Mutations in a minibinder for a Streptomyces DUF4913 protein

The target is a DUF4913 domain-containing protein from an unclassified Streptomyces.

Target sequence: MEGPAYAQTLRQLTLWTHHVLLPVYGREVTSTAPWCSRWWEHPEAVAQLHGLWLAWGDLTGPGSGMAGPANWHRDYLGPVMNSLRDPMGPFAGCKPGGHRAKEVPPVDAKDPFGPPPGPPPA

Starting binder sequence: QSLEERVVALARAMLREMGRSPEKLEKVVSYIREAGRQGDEVMLYPLYRTFSFPYAEALEERRRQ

Predicted structure:
Amino acid sequence: MEGPAYAQTLRQLTLWTHHVLLPVYGREVTSTAPWCSRWWEHPEAVAQLHGLWLAWGDLTGPGSGMAGPANWHRDYLGPVMNSLRDPMGPFAGCKPGGHRAKEVPPVDAKDPFGPPPGPPPA
Amino acid sequence: QSLEERVVALARAMLREMGRSPEKLEKVVSYIREAGRQGDEVMLYPLYRTFSFPYAEALEERRRQ
């Protein structure tokens, strides 16, 4: 995603997360239910929260059915927040003031399909 | 009476009953007010749905007693 569009989307997601999601649904942070105060530095969390936000708009917005809010709470909010707050999840190892970036799993140098043409930009 | 005012009232009722701090109430209310100021009916409707379903209805019933 290009810089201005990404930055604008992240800003809107952050406003929703900080002004709606966490004030309404946020719970106490514990070692068994972690939450990183710098959640936007976890790409997996950004992706999951972005999906949750889009589902919120779809299931509670104009044209949605009367069951939409219940479906969102049961089918999206619950599973996403449980996944993010899992002791083994994306926020594992993060402490107040101590964000810990996670590394991706290693991949063999020899790809069975061959390397892509040219190296990616840095 | 406006949708914005209705949503603010529902949000206050719900969050106060949940015991949320004034700071958290202010964050939610400011988000609703900004959506209203921009004339963003599309955004106000999800906020309405978030705060009107069934918890807000229970609070309104209690107020009538």

All structures and binding outcomes described here are computed predictions, not measurements.

The first candidate carries the binder mutations Y31W and T50V. Put simply, they are predicted to make the binder stick less tightly than the starting design, which remains the baseline. Y31W enlarges an aromatic ring in helix 2, while T50V replaces a hydroxyl in helix 3 with a methyl group. Neither design has a reliable placement on the target, so contacts cannot explain the loss.

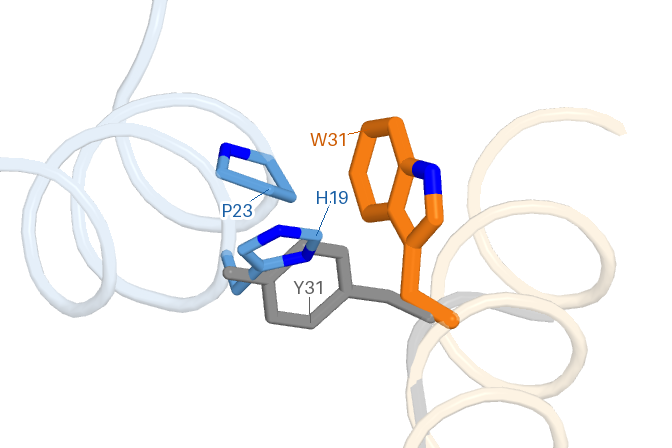
Y31W with target H19 and P23, the old binder overlaid on the new pose; in all close-ups the old side chain is gray, the new one orange and target residues blue. In every panel, a dashed line is a polar contact in that particular model; the discussion ignores those that don't recur across predictions.

K27Y with L47V leaves the modelled hold on the target looser than the baseline's. A flexible, charged side chain in helix 2 becomes aromatic, and a leucine in helix 3 becomes a shorter residue less suited to helices. The binding geometry stays uncertain, and the pair is dropped.

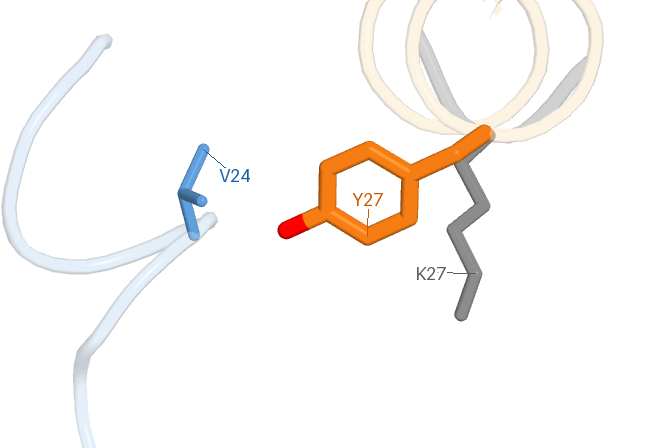
K27Y with target V24, the old binder overlaid on the new pose.

The candidate with P46Y and T50M is compared with the baseline, and its predicted binding is worse. Both mutations add bulk to helix 3. Replacing proline restores a backbone NH and often steadies a helix, but this combination still yields no dependable pose.

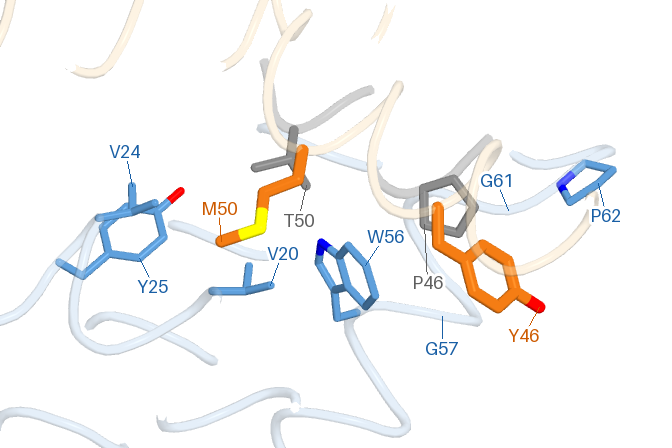
P46Y and T50M with target V20, V24, Y25, W56, G57, G61 and P62.

M43A with P46L is likely a setback, according to the prediction. Helix 3 gives up a long nonpolar side chain and gains a leucine one turn along. With no trustworthy pose before or after, the loss cannot be traced to a contact.

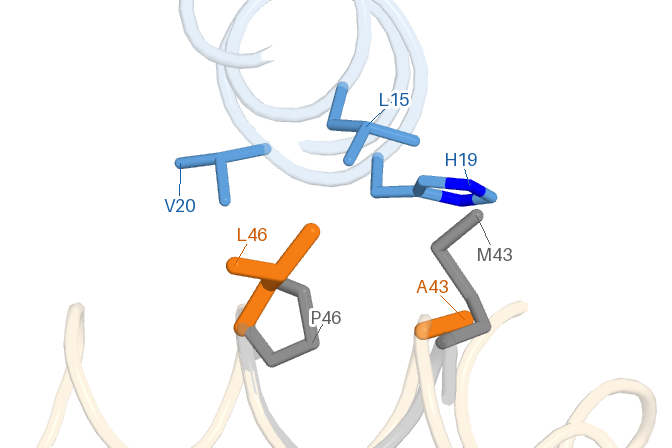
M43A and P46L with target L15, H19 and V20, the old binder overlaid on the new pose.

For K27F with R49G, the computed verdict is detrimental. The binder loses a positive charge from each of helices 2 and 3, and glycine may loosen the latter. That is only general chemistry, since the placement on the target remains unresolved.

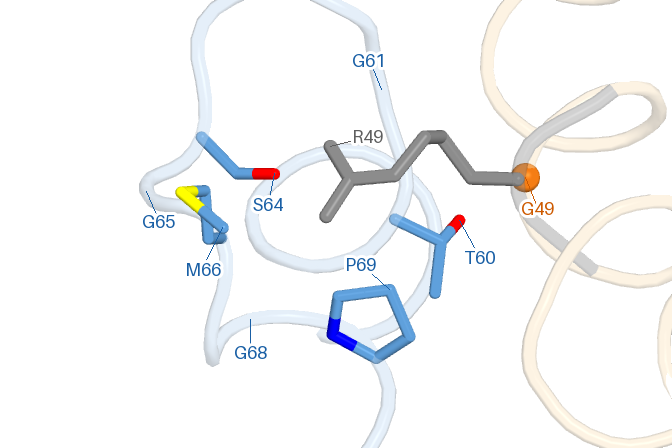
R49G with target T60, G61, S64, G65, M66, G68 and P69.

Y31Q and V42I together are expected to make the binder stick less tightly. An aromatic ring in helix 2 gives way to a polar amide, and a branched side chain in helix 3 grows by one carbon. Again there are no reliable contacts to compare.

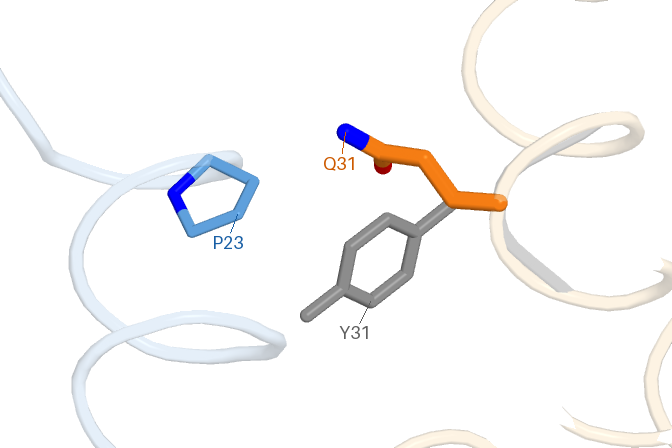
Y31Q with target P23, the old binder overlaid on the new pose.

M18F with Y45W leaves the predicted grip looser than that of the baseline. These mutations put large nonpolar rings on helices 1 and 3. Such rings can bury much surface when they meet a matching hollow, but here no convincing fit emerges.

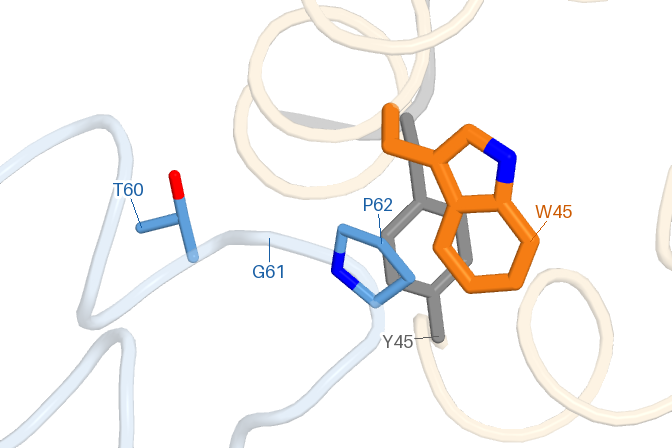
Y45W with target T60, G61 and P62.

Set against the baseline, the candidate with S30Y and F51V is predicted to bind worse. It adds a ring to helix 2 and removes one from helix 3, without settling into a credible pose. The starting sequence remains the baseline.

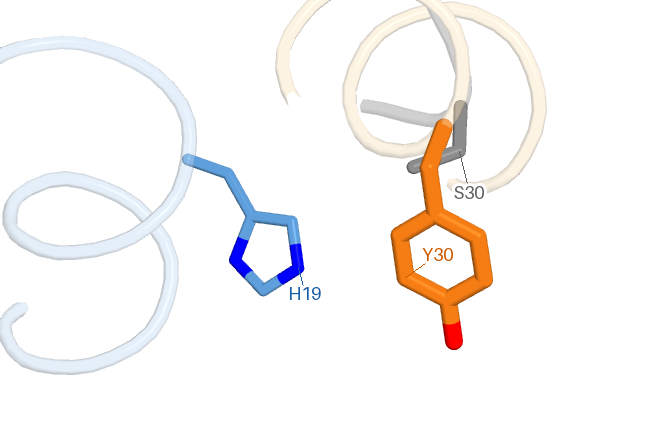
S30Y with target H19.

V42T with P46R is predicted to be a large improvement. The binder now takes a well-defined position, with helix 3 against the target. Binder T42 rests on target P62, while binder R46 lies along target W56, G57 and T60 and hydrogen-bonds to the backbone of G57. Arginine plausibly suits this spot because its carbon chain can pack while its tip reaches backbone left accessible by glycine. Losing proline may also help the helix, although the P46Y and P46L candidates show that this does not guarantee a gain. Neither mutation is tested alone, and both enter the new baseline.

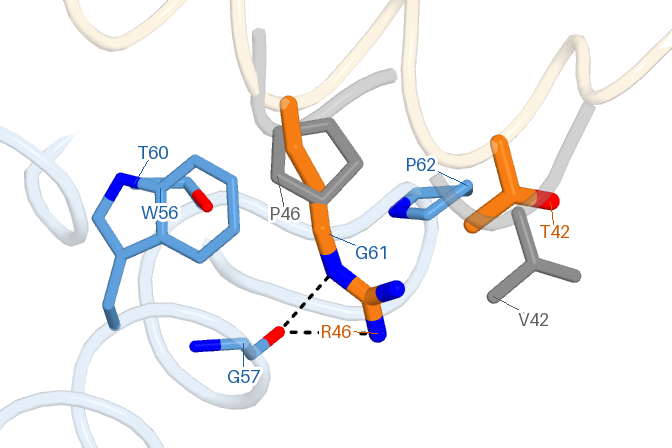
V42T and P46R with target W56, G57, T60, G61 and P62.

For K27Q with L47A, the computed verdict is strongly detrimental. Binder Q27 keeps the lysine's contact with target H19, adds a hydrogen bond to it from its own backbone, and reaches target P23. Binder L47, however, sits against target W56, which alanine only grazes. The lost nonpolar packing probably outweighs anything gained in helix 2, and the baseline stands.

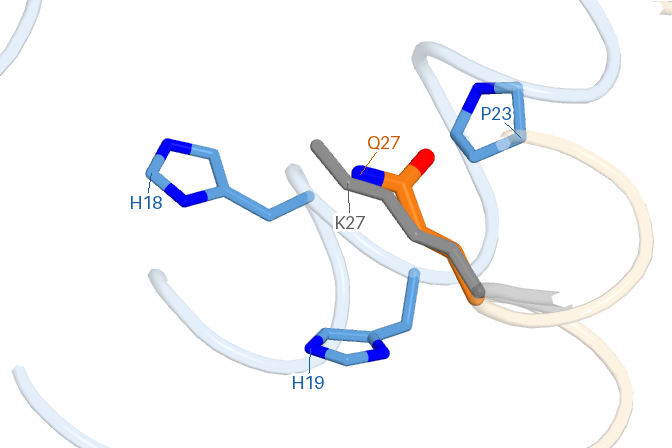
K27Q with target H18, H19 and P23.

Put simply, M14F and K24Y are predicted to make the binder stick far less tightly. In helix 1, binder M14 touches target V24, whereas F14 finds no lasting contact. Binder position 24 meets target P23 as either lysine or tyrosine. A rigid ring may be unable to follow methionine's flexible path to the target, though the lysine replacement could also contribute.

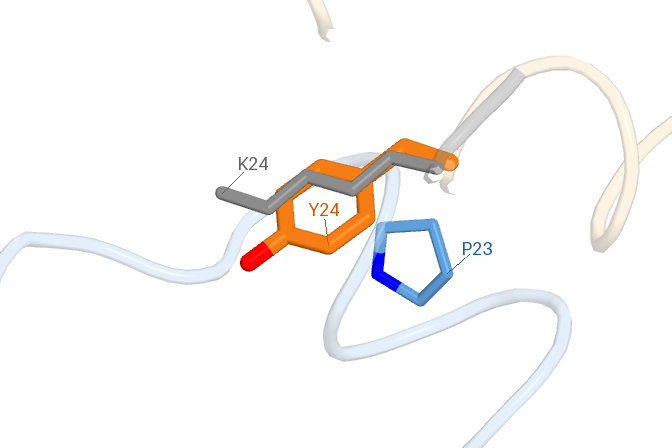
K24Y with target P23.

G36A with R46F leaves the modelled hold far looser, and the binder no longer has a reliable pose. Binder G36, in helix 2, makes no stable target contact in the baseline, whereas R46 both packs and bonds to the backbone of target G57. Phenylalanine's side chain cannot form that bond, making R46F the more obvious suspect, but G36A might disturb the binder's own fold.

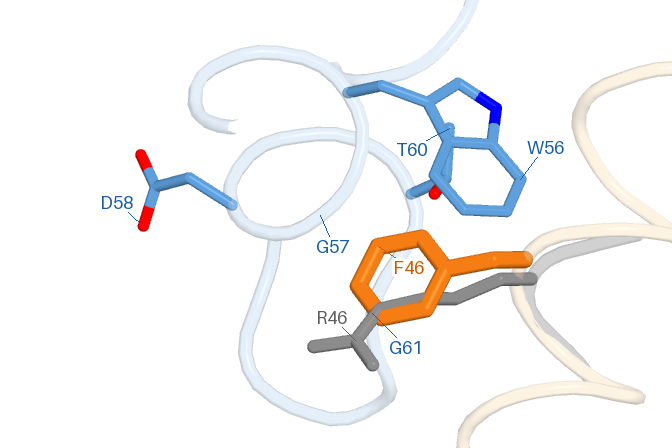
R46F with target W56, G57, D58, T60 and G61, the candidate overlaid on the earlier design's pose.

The candidate with Y31E and F53W is weighed against the baseline, and its predicted binding is far worse. Binder Y31 spreads over target L15, W16, H19 and V20, but glutamate retains only H19, to which it hydrogen-bonds. In helix 3, binder W53 keeps the phenylalanine's contacts with target A70 and H73, adding target P69 and a hydrogen bond to H73. Binder R46 also gains target G61. These additions apparently cannot repay the exchange of a ring for a charge on a largely nonpolar patch, although tryptophan may carry a cost of its own.

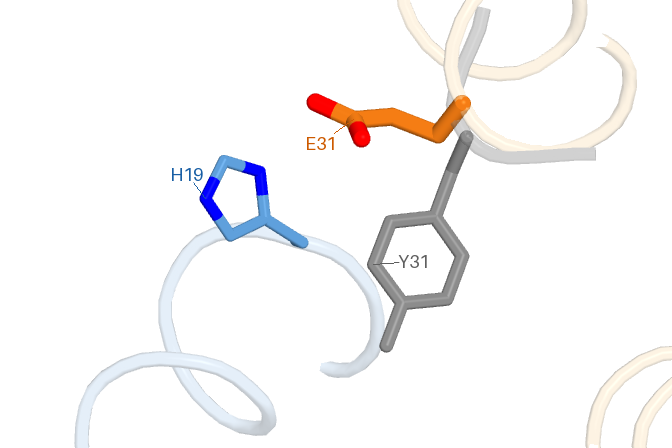
Y31E with target H19, the old binder overlaid on the new pose.

L15M with L47Y is expected to be a large setback. Binder M15, in helix 1, keeps target V24 and adds P23, while binder Y47 lies against target V20 as well as W56. The contacts do not explain the decline. Crowding or burial of the tyrosine hydroxyl is possible, and touching more residues evidently need not mean a better fit.

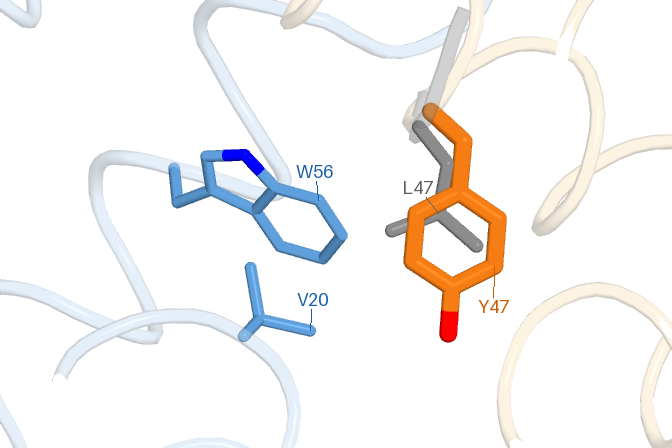
L47Y with target V20 and W56.

For K27Y with F53Y, the computed verdict is strongly beneficial. Binder Y27 stays against target H19 and adds a hydrogen bond to it through its own backbone. Binder Y53 meets target A70 and H73, just as phenylalanine does. Elsewhere, binder R46 gains target G61 and binder R49 loses its packing against target T60.

Each tyrosine lies by a target histidine, a reasonable partner for a ring with a polar edge, but the modest contact changes do not reveal which mutation matters more. The same backbone bond appears in the unsuccessful K27Q candidate, and K27Y itself fares worse when paired with L47V in the starting design. Both tyrosines are carried into the new baseline.

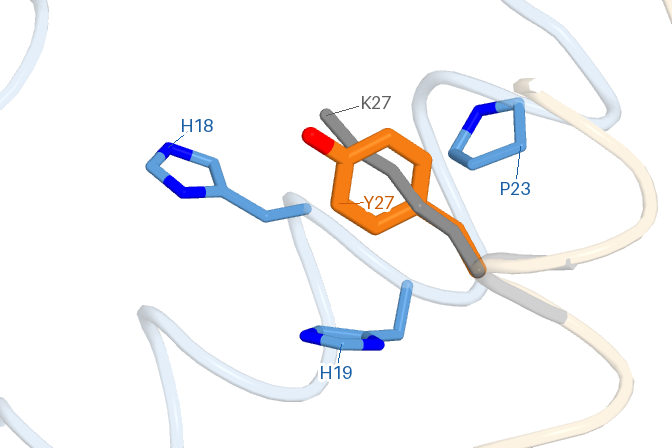
K27Y with target H18, H19 and P23.

R46K and Y53W together are predicted to make the binder stick much less tightly. Lysine preserves the packing against target W56, G57, T60 and G61 but lacks arginine's bond to the G57 backbone. Binder W53 loses steady contact with the target altogether. Neighbouring binder residues change too: L47 loses target V20, T50 stops packing against target W56, and R49 loses its bond to the backbone of target G61 while regaining T60. The pattern suggests that helix 3 seats less well, through either mutation or both.

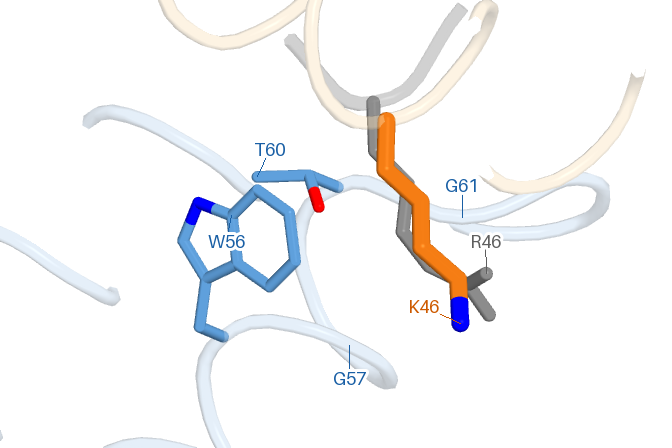
R46K with target W56, G57, T60 and G61.

V28M with Y53L leaves the computed hold far looser than the baseline's. In helix 2, binder position 28 switches from target P23 to V24, while leucine at 53 fails to maintain the ring's contacts with target A70 and H73. Binder T50 also loses its packing against target W56, and binder P54 parts from target Y25 and H73. As in the preceding candidate, replacing Y53 accompanies wider losses along helix 3, suggesting that it helps anchor this end.

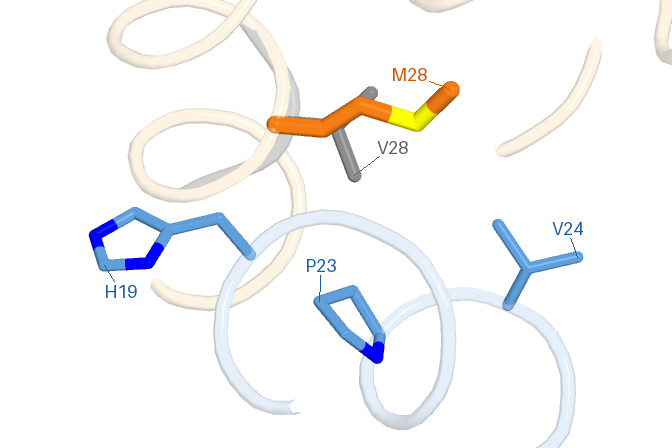
V28M with target H19, P23 and V24.

The candidate with T42V and R46Q is compared with the baseline, and its predicted binding is about equivalent. Valine touches target P62 just as threonine does. Binder Q46 gives up target G57 but still lies against W56, T60 and G61, and now hydrogen-bonds to T60. Binder R49 loses its bond to the backbone of target G61. The new bond may compensate, and neither T42 nor R46 appears indispensable. This hints that the earlier gain owes more to position 46 than to 42. The baseline is retained.

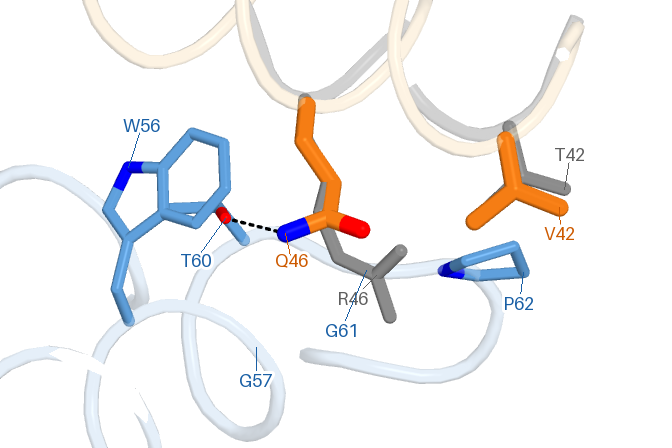
T42V and R46Q with target W56, G57, T60, G61 and P62.

Y45L with R46S is likely a wash, by prediction. Binder L45 gives up the tyrosine's contacts with target G61 and P62. Binder S46 no longer reaches target G57 or G61, but touches W56 and T60 and hydrogen-bonds to both the backbone and side chain of T60. Binder R49 also gains contact with that threonine. A small polar residue thus seems able to stand in for arginine, perhaps because its bonds offset the lost packing. Neither mutation is carried forward.

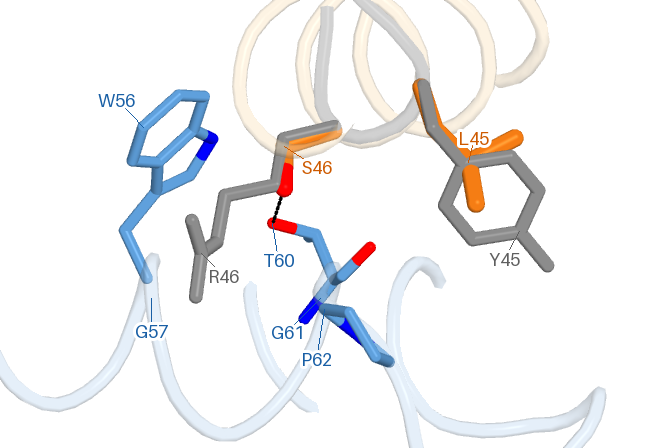
Y45L and R46S with target W56, G57, T60, G61 and P62.

The best design overall carries K27Y, V42T, P46R and F53Y. It is predicted to bind far better than the starting design, with a confidently modelled interface.

Final binder sequence: QSLEERVVALARAMLREMGRSPEKLEYVVSYIREAGRQGDETMLYRLYRTFSYPYAEALEERRRQ

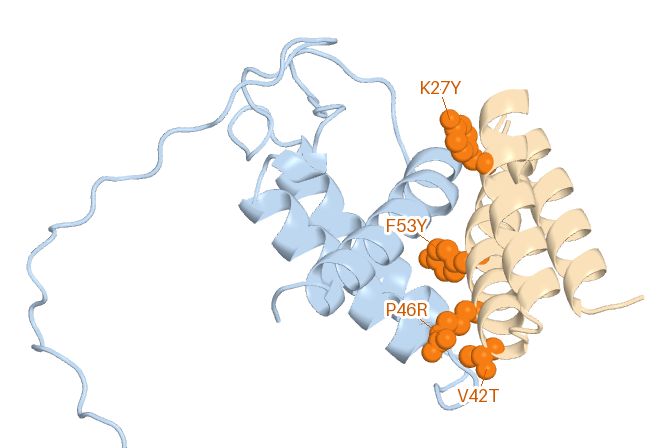
The final complex, with the target pale blue, the binder pale orange and the side chains that differ from the start as orange spheres.

The predictions favor a binder that covers the target's largely nonpolar patch from L15 to V24. Binder M14, L15, M18 and F51 gather around target V24, binder K24 and V28 meet target P23, and binder Y31 spans target L15, W16, H19 and V20. Tyrosines at binder positions 27 and 53, beside target H19 and H73, are favored as a pair. Binder M43, L47 and T50 surround target W56, and every candidate that shrinks or enlarges L47 fares worse.

Near target T60, the predictions favor a side chain at binder position 46 that both packs and forms a hydrogen bond, as arginine, glutamine and serine do. Binder R49 adds bonds to the adjoining target loop at G61, S64, G65 and M66, while positions 42 and 45 appear more tolerant. The changes to avoid are proline, bulky hydrophobic residues and possibly lysine at 46, tryptophan or leucine at 53, and replacements of Y31 or L47 like those tried. Because every mutation is tested with a partner, these preferences remain inferences about individual positions.